Client: The target is an AMP-dependent synthetase/ligase domain-containing protein from an unclassified Clostridium, possibly just one domain of it: MLDDFMRRVTYGELKQRIIDVGRHLSVRQLVVIEMGNNIESVVFYLGCLFKGTVAILVHENLSEFELSEYIEKFQPEYLFLLI

My starting design is a 94-residue minibinder: DEDEDDEEISREKIRTMKKLARAVIKANVKLLQAALKGGSPEEVERAARILFPAQLRLAEYLSDNELKEKILQMLKHNQEFFEYFIEEVRWRRQ

Predicted starting complex, target first:
Amino acid sequence: MLDDFMRRVTYGELKQRIIDVGRHLSVRQLVVIEMGNNIESVVFYLGCLFKGTVAILVHENLSEFELSEYIEKFQPEYLFLLI
Amino acid sequence: DEDEDDEEISREKIRTMKKLARAVIKANVKLLQAALKGGSPEEVERAARILFPAQLRLAEYLSDNELKEKILQMLKHNQEFFEYFIEEVRWRRQ
């Protein structure tokens, strides 16, 4: 909430961020994303979609035990975790 | 760059994009739970049929046509691959 209030985003900036996320990823690469109520996680997810990376989405409120079970089962190559 | 690239995205549009993303998260989590916790094939398919429309709504909310079209193309590609991946995981649990 506050980060959206404090930051202005242009359409060109959004597009560039989405493309830039994809540069760090591979097609069909498996990624687990901790999605929160912020634009950064949405941008990362859109970058995965743009590149063709397989995104597995989890809630930011998922317990660490539940998250570790998903990580163990899917063996993802990357994790996008909210700080 | 086009003239609208410099245009700021309204706070209302950002809020809507985040709301649409949350719908994608809910559908995706339900799909994963059904697939991993031994849900029936019907449960998995039902959850998958909720996920794709949610992803489509989010992608269609983008203003850039090139970006939107690429994302929509890759959503179809990822859905097919994700379905194969889920079946592989279920097979290994036997």

How does it sit?

Consultant: The structures and binding changes here are all computed, not measured. The binder's opening loop forms backbone hydrogen bonds with target residues Val9 to Gly12. Its first helix crosses target Val42, Met35 and Phe74, its second meets Tyr45, and its third runs from target Lys15 past Leu49 and Phe50 to Val54 and Arg28.

Client: What do Q33R and F81D do in round 1?

Consultant: Binder Gln33 grazes target Tyr70, and Phe81 rests against target Arg28 and Val54. The pair is predicted to improve binding greatly and becomes the parent, the design that further mutations build on. Asp81 forms a salt bridge with target Arg28, while Arg33 brushes target Glu66 and Tyr70. Matching charges probably helps, though neither mutation is tested alone.

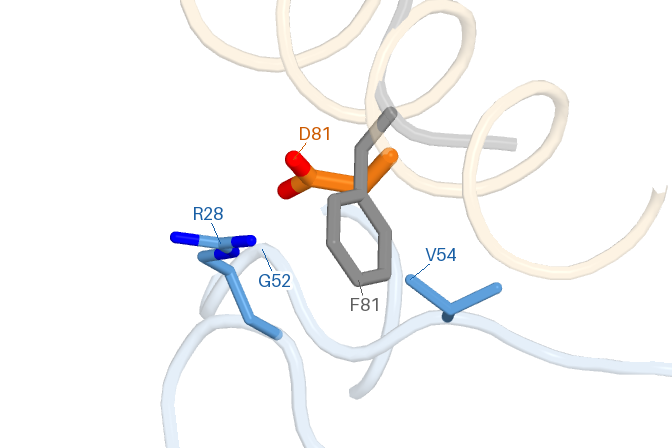
F81D beside target Arg28, Gly52 and Val54, with the old side chain gray, the new one orange and target residues blue. Each close-up shows one of several predicted models, with close polar atoms joined by dashes; the text goes by what most predictions agree on, which may be fewer bonds.

Client: Round 2 makes E4R, D5E, E7D and R11I. What follows?

Consultant: Binder Asp5 and Glu7 hydrogen-bond around target Tyr11, Glu4 skims it, and Arg11 has no lasting partner. Predicted binding is essentially unchanged, so the parent stays. Most of those bonds survive, plausibly because they use the binder's backbone.

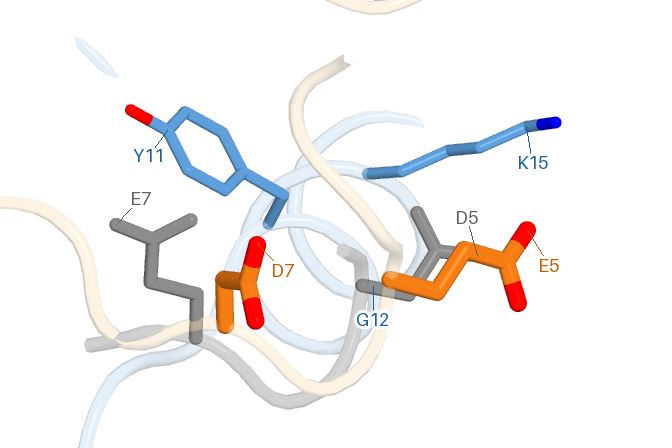
D5E and E7D near target Tyr11, Gly12 and Lys15.

Client: And E7M, E8P, I71S and R93V in round 3?

Consultant: Binder Glu7 and Glu8 touch target Tyr11 and Arg8, Ile71 covers target Leu49 and Phe50, and Arg93 lies near target Lys73. The set is predicted to impair binding severely, leaving no reliable placement. Proline may distort the loop, or serine may give up hydrophobic packing.

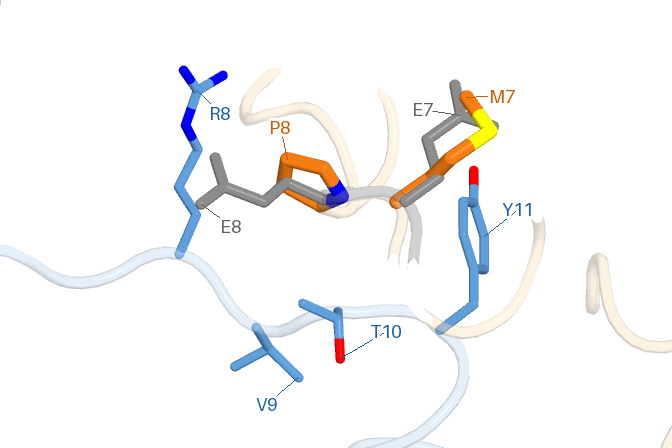
E8P and E7M alongside target Arg8 through Tyr11.

Client: What about V24L and F85L in round 4?

Consultant: Binder Val24 meets target Tyr45, and Phe85 meets target Leu30 and Val54. Modelled binding is greatly impaired. With the complex too uncertain to read, I can only suspect that leucine is a poor shape at one or both sites.

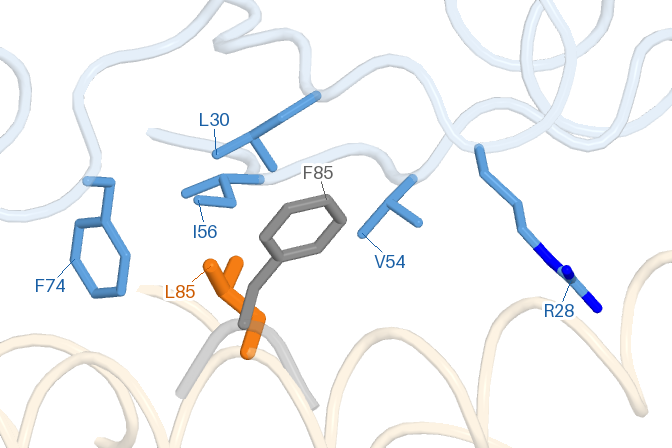
F85L with target Arg28, Leu30 and Val54.

Client: How do R11K and D64E fare in round 5?

Consultant: Binder Arg11 lacks a stable contact, while Asp64 forms a salt bridge with target Lys15. Both charges are preserved, yet the pair is predicted to impair binding sharply. No dependable arrangement emerges, so contacts cannot explain it.

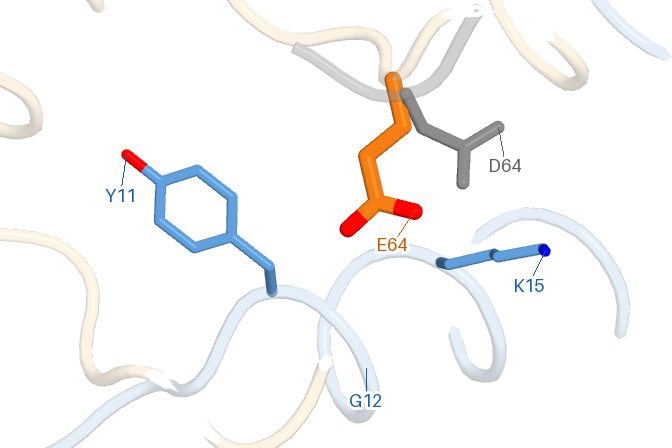
D64E near target Tyr11, Gly12 and Lys15.

Client: Round 6 brings I71E and R92M. What happens?

Consultant: Binder Ile71 lies on target Leu49 and Phe50, and Arg92 hydrogen-bonds to the backbone of target Lys73. The prediction is badly impaired binding, with the binder's position unresolved. Burying a charge against that hydrophobic patch would be costly, though losing Arg92 may matter too.

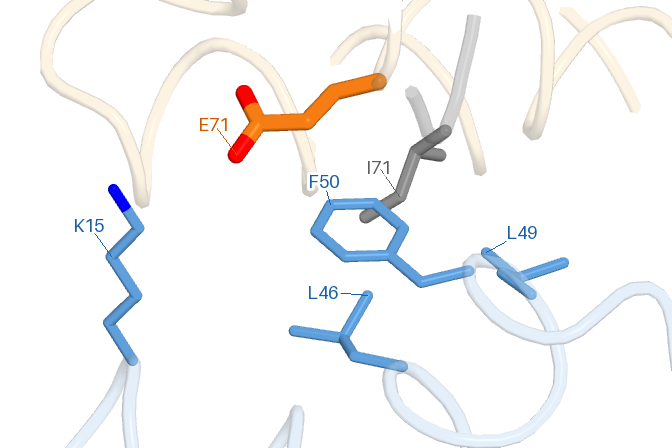
I71E beside target Leu46, Leu49 and Phe50.

Client: And round 7, with K18I and N65L?

Consultant: Binder Lys18 lies against target Asn37, Asn38 and Ile39; Asn65 has no regular partner. These mutations are predicted to improve binding and are carried forward. Binder Ile18 keeps the same neighbours, and Ile25 gains target Leu57 and Val58, although hydrogen bonds are lost elsewhere. The first helix may settle more snugly.

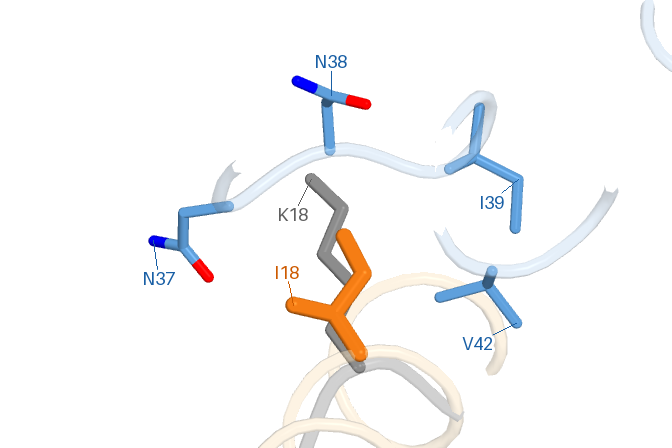
K18I with target Asn37, Asn38, Ile39 and Val42.

Client: What do I9H and K70L do in round 8?

Consultant: Binder Ile9 pairs backbones with target Val9 and nestles against Thr10, Tyr11 and Leu14; binder Lys70 touches target Phe50. Binding is predicted to be heavily impaired. Leu70 keeps its contact, but His9 disengages and binder Asp5 loses its hydrogen bonds, suggesting that position 9 anchors the loop.

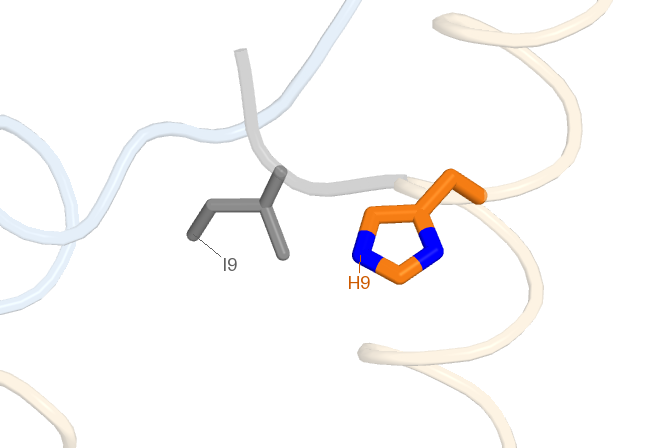
I9H, with the old binder laid onto the new pose and no target residue close enough to draw.

Client: How about R33M and E66D in round 9?

Consultant: In this parent, Arg33 makes a salt bridge with target Glu66, and the binder's own Glu66 makes one with target Lys15. The pair is predicted to impair binding greatly. Asp66 retains its bridge, whereas Met33 merely grazes target Tyr70, so the lost charge pair is the likelier cause.

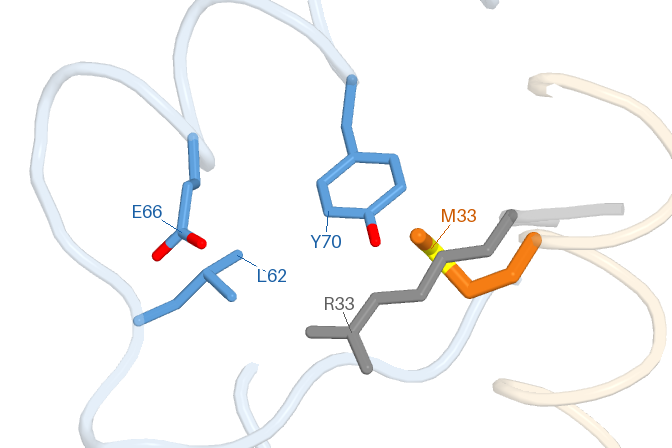
R33M near target Leu62, Glu66 and Tyr70.

Client: Round 10 has I18L and V89L. How does it compare?

Consultant: Binder Ile18 spans target Asn37 to Ile39, and Val89 touches target Lys73 and Phe74. Computed binding is impaired. Leu89 keeps both partners, but Leu18 holds only target Asn38, hinting that isoleucine's branching fits better.

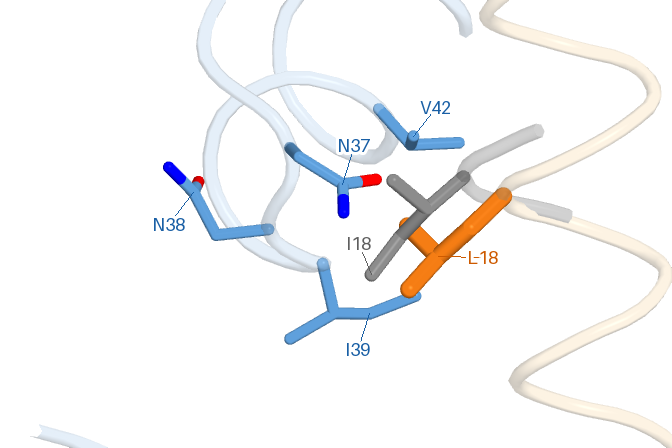
I18L beside target Asn37, Asn38 and Ile39.

Client: And L32Y with I71Y in round 11?

Consultant: Binder Leu32 sits among target Ile56, Tyr70 and Phe74, and Ile71 among target Leu46, Leu49 and Phe50. A large impairment of binding is predicted. Tyr32 loses target Tyr70, and Tyr71 retains only target Leu49. The rings may be too bulky for these sites.

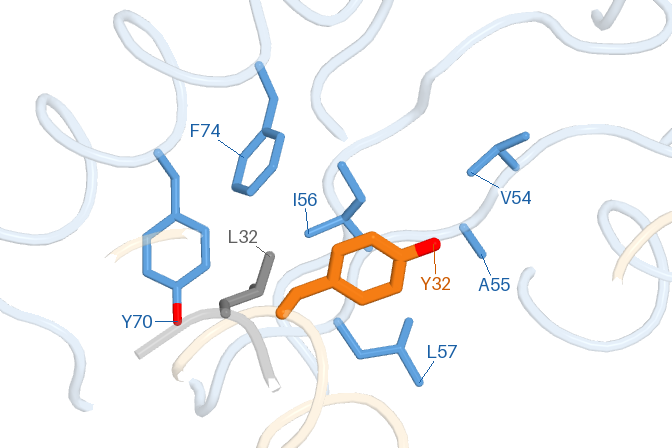
L32Y with target Ile56, Tyr70 and Phe74.

Client: Round 12 combines I18M, I71L, L75M and F82W. What results?

Consultant: Binder Ile18 and Ile71 sit as before, with Leu75 on target Leu49 and Phe82 on target Val54. Together they are predicted to impair binding strongly. Trp82 gains target Ile56 and Phe74, but Met18 trades target Asn37 for Val42, and Leu71 loses target Leu46. Staying hydrophobic is apparently not enough.

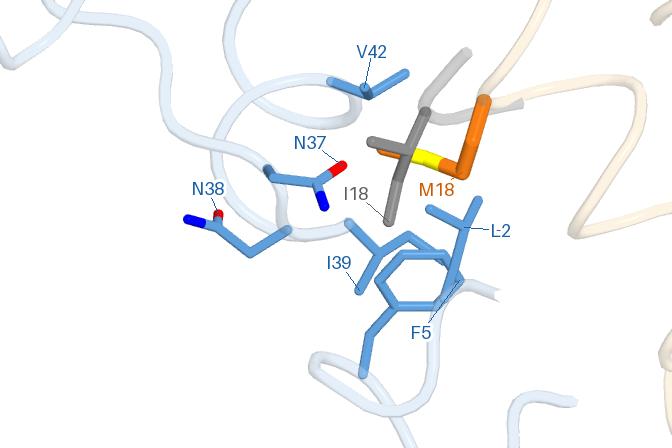
I18M near target Asn37, Asn38, Ile39 and Val42.

Client: What about D81E and F82M in round 13?

Consultant: Binder Asp81 leans on target Arg28, and Phe82 on target Val54. This is predicted to impair binding. Both new side chains touch Val54, and Glu81 leaves Arg28, so the longer acid may position its charge less well.

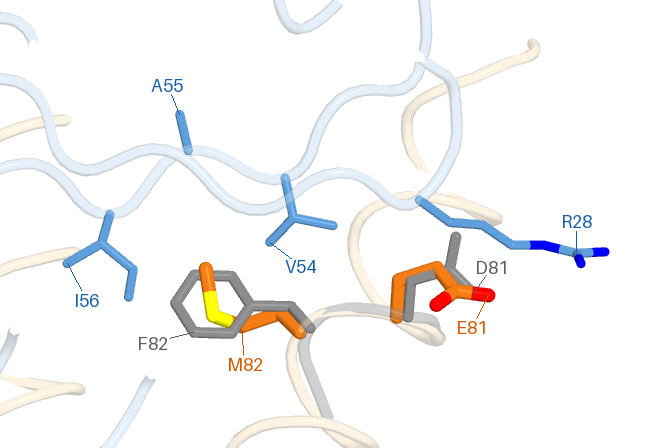
D81E and F82M beside target Arg28 and Val54.

Client: How do I9V and I25V fare in round 14?

Consultant: Binder Ile9 lies along the target's Val9 loop, while Ile25 contacts target Met35 and Leu57 to His59. Predicted binding improves, giving a new parent. The valines keep all those neighbours, though position 9 no longer reaches target Leu14. Binder Lys37 gains a salt bridge with target Glu69, so the smaller residues may permit a helpful shift.

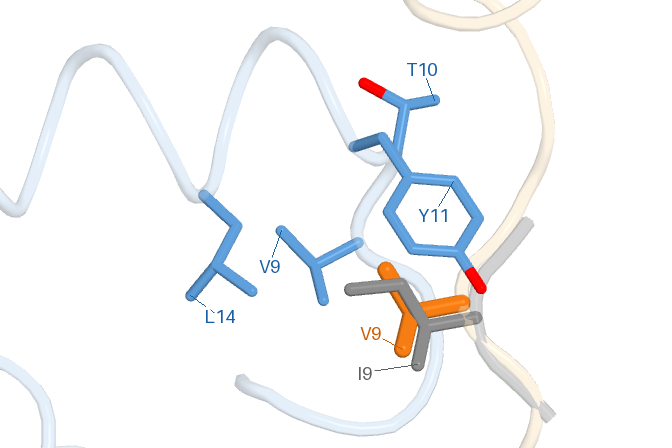
I9V with target Val9, Thr10, Tyr11 and Leu14.

Client: And V25L, V29T, L36T and M74Q in round 15?

Consultant: Binder Val25 occupies that same patch, Val29 touches target His59, Leu36 meets target Tyr70 and Phe74, and Met74 skims target Leu49 to Gly52. Predicted binding holds about level, and the parent stays. Gln74 hydrogen-bonds to the backbone of target Lys51, but binder Arg33 and Lys37 lose their salt bridges, perhaps cancelling the gain.

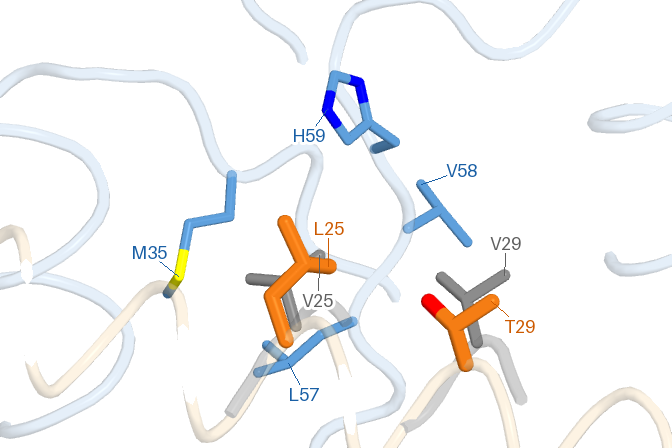
V25L and V29T near target Met35, Leu57, Val58 and His59.

Client: Round 16 makes V25L, L32V, A35V and F85H. What follows?

Consultant: Binder Val25 lies by target Met35, Leu32 by target Ile56, Tyr70 and Phe74, and Phe85 by target Leu30 and Val54; Ala35 has no steady partner. The set is predicted to improve binding and becomes the parent. Those contacts persist, Val35 reaches target Phe74, and His85 hydrogen-bonds to the backbone of target Arg28. Either addition could help, as could binder Asn28's new bond to the backbone of target Ala55.

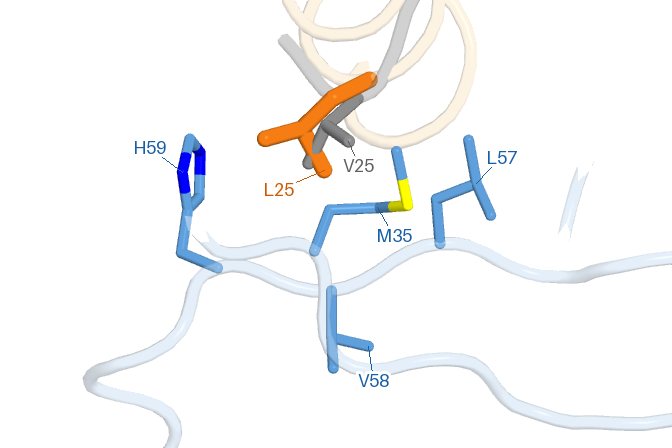
V25L beside target Met35, Leu57, Val58 and His59.

Client: What do E7D, V9A, I18Y and Q55A do in round 17?

Consultant: Binder Glu7 and Val9 pair with the target's backbone, Ile18 touches target Asn37 and Asn38, and Gln55 hydrogen-bonds to target Tyr45. Modelled binding is severely impaired. Tyr18 adds contacts, but the opening loop lets go and the Tyr45 bond disappears. Since E7D is tolerated in round 2, alanine seems the likelier reason for the loop's release.

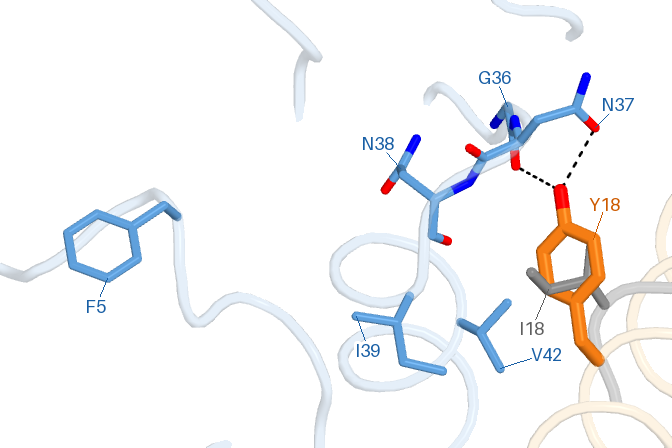
I18Y with target Asn37, Asn38 and Val42.

Client: And E4L with K30A in round 18?

Consultant: Binder Glu4 brushes target Tyr11, and Lys30 makes no lasting contact. Predicted binding scarcely moves, so neither is kept. Leu4 settles against Tyr11, apparently to little effect.

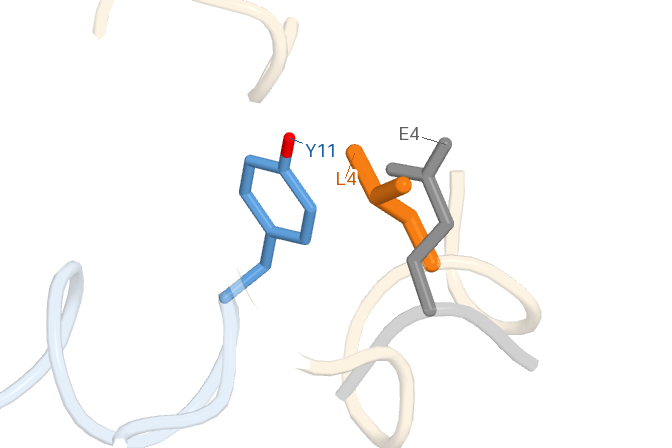
E4L beside target Tyr11.

Client: Which design comes out best?

Consultant: The round 16 parent, predicted to bind far better than the start. It carries I9V, K18I, I25L, L32V, Q33R, A35V, N65L, F81D and F85H: DEDEDDEEVSREKIRTMIKLARAVLKANVKLVRAVLKGGSPEEVERAARILFPAQLRLAEYLSDLELKEKILQMLKHNQEDFEYHIEEVRWRRQ

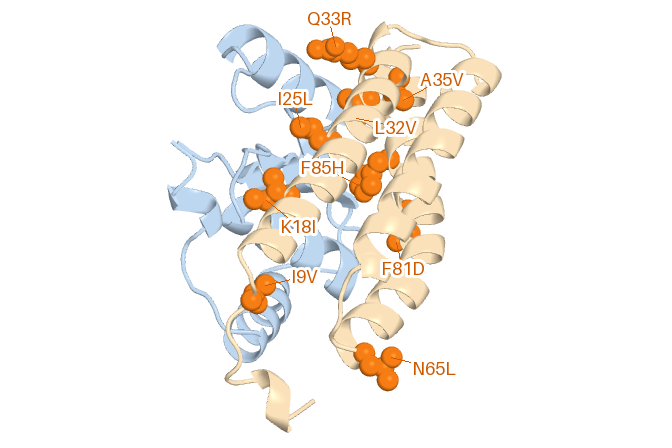
The whole final complex, with the target pale blue, the binder pale orange and side chains that differ from the start as orange spheres.

Client: What does this target want from a binder?

Consultant: The mutations come in groups, so individual preferences are inferences. The predictions favor aliphatic binder residues of fitting size: isoleucine or valine at 9 to hold the loop, isoleucine at 18 by target Asn37 and Asn38, and isoleucine at 71 on target Leu49 and Phe50. Position 25 accepts valine, isoleucine or leucine, and valines at 32 and 35 suit target Phe74.

Among polar contacts, they favor Asp81 and His85 at target Arg28, with acids kept at 64 and 66 for target Lys15. Arg33 also looks useful, although its salt bridge comes and goes. They disfavor histidine or alanine at 9, polar or bulky residues at 71, and lengthening Asp64 or Asp81. Even swaps that preserve charge or hydrophobicity can cost predicted binding here.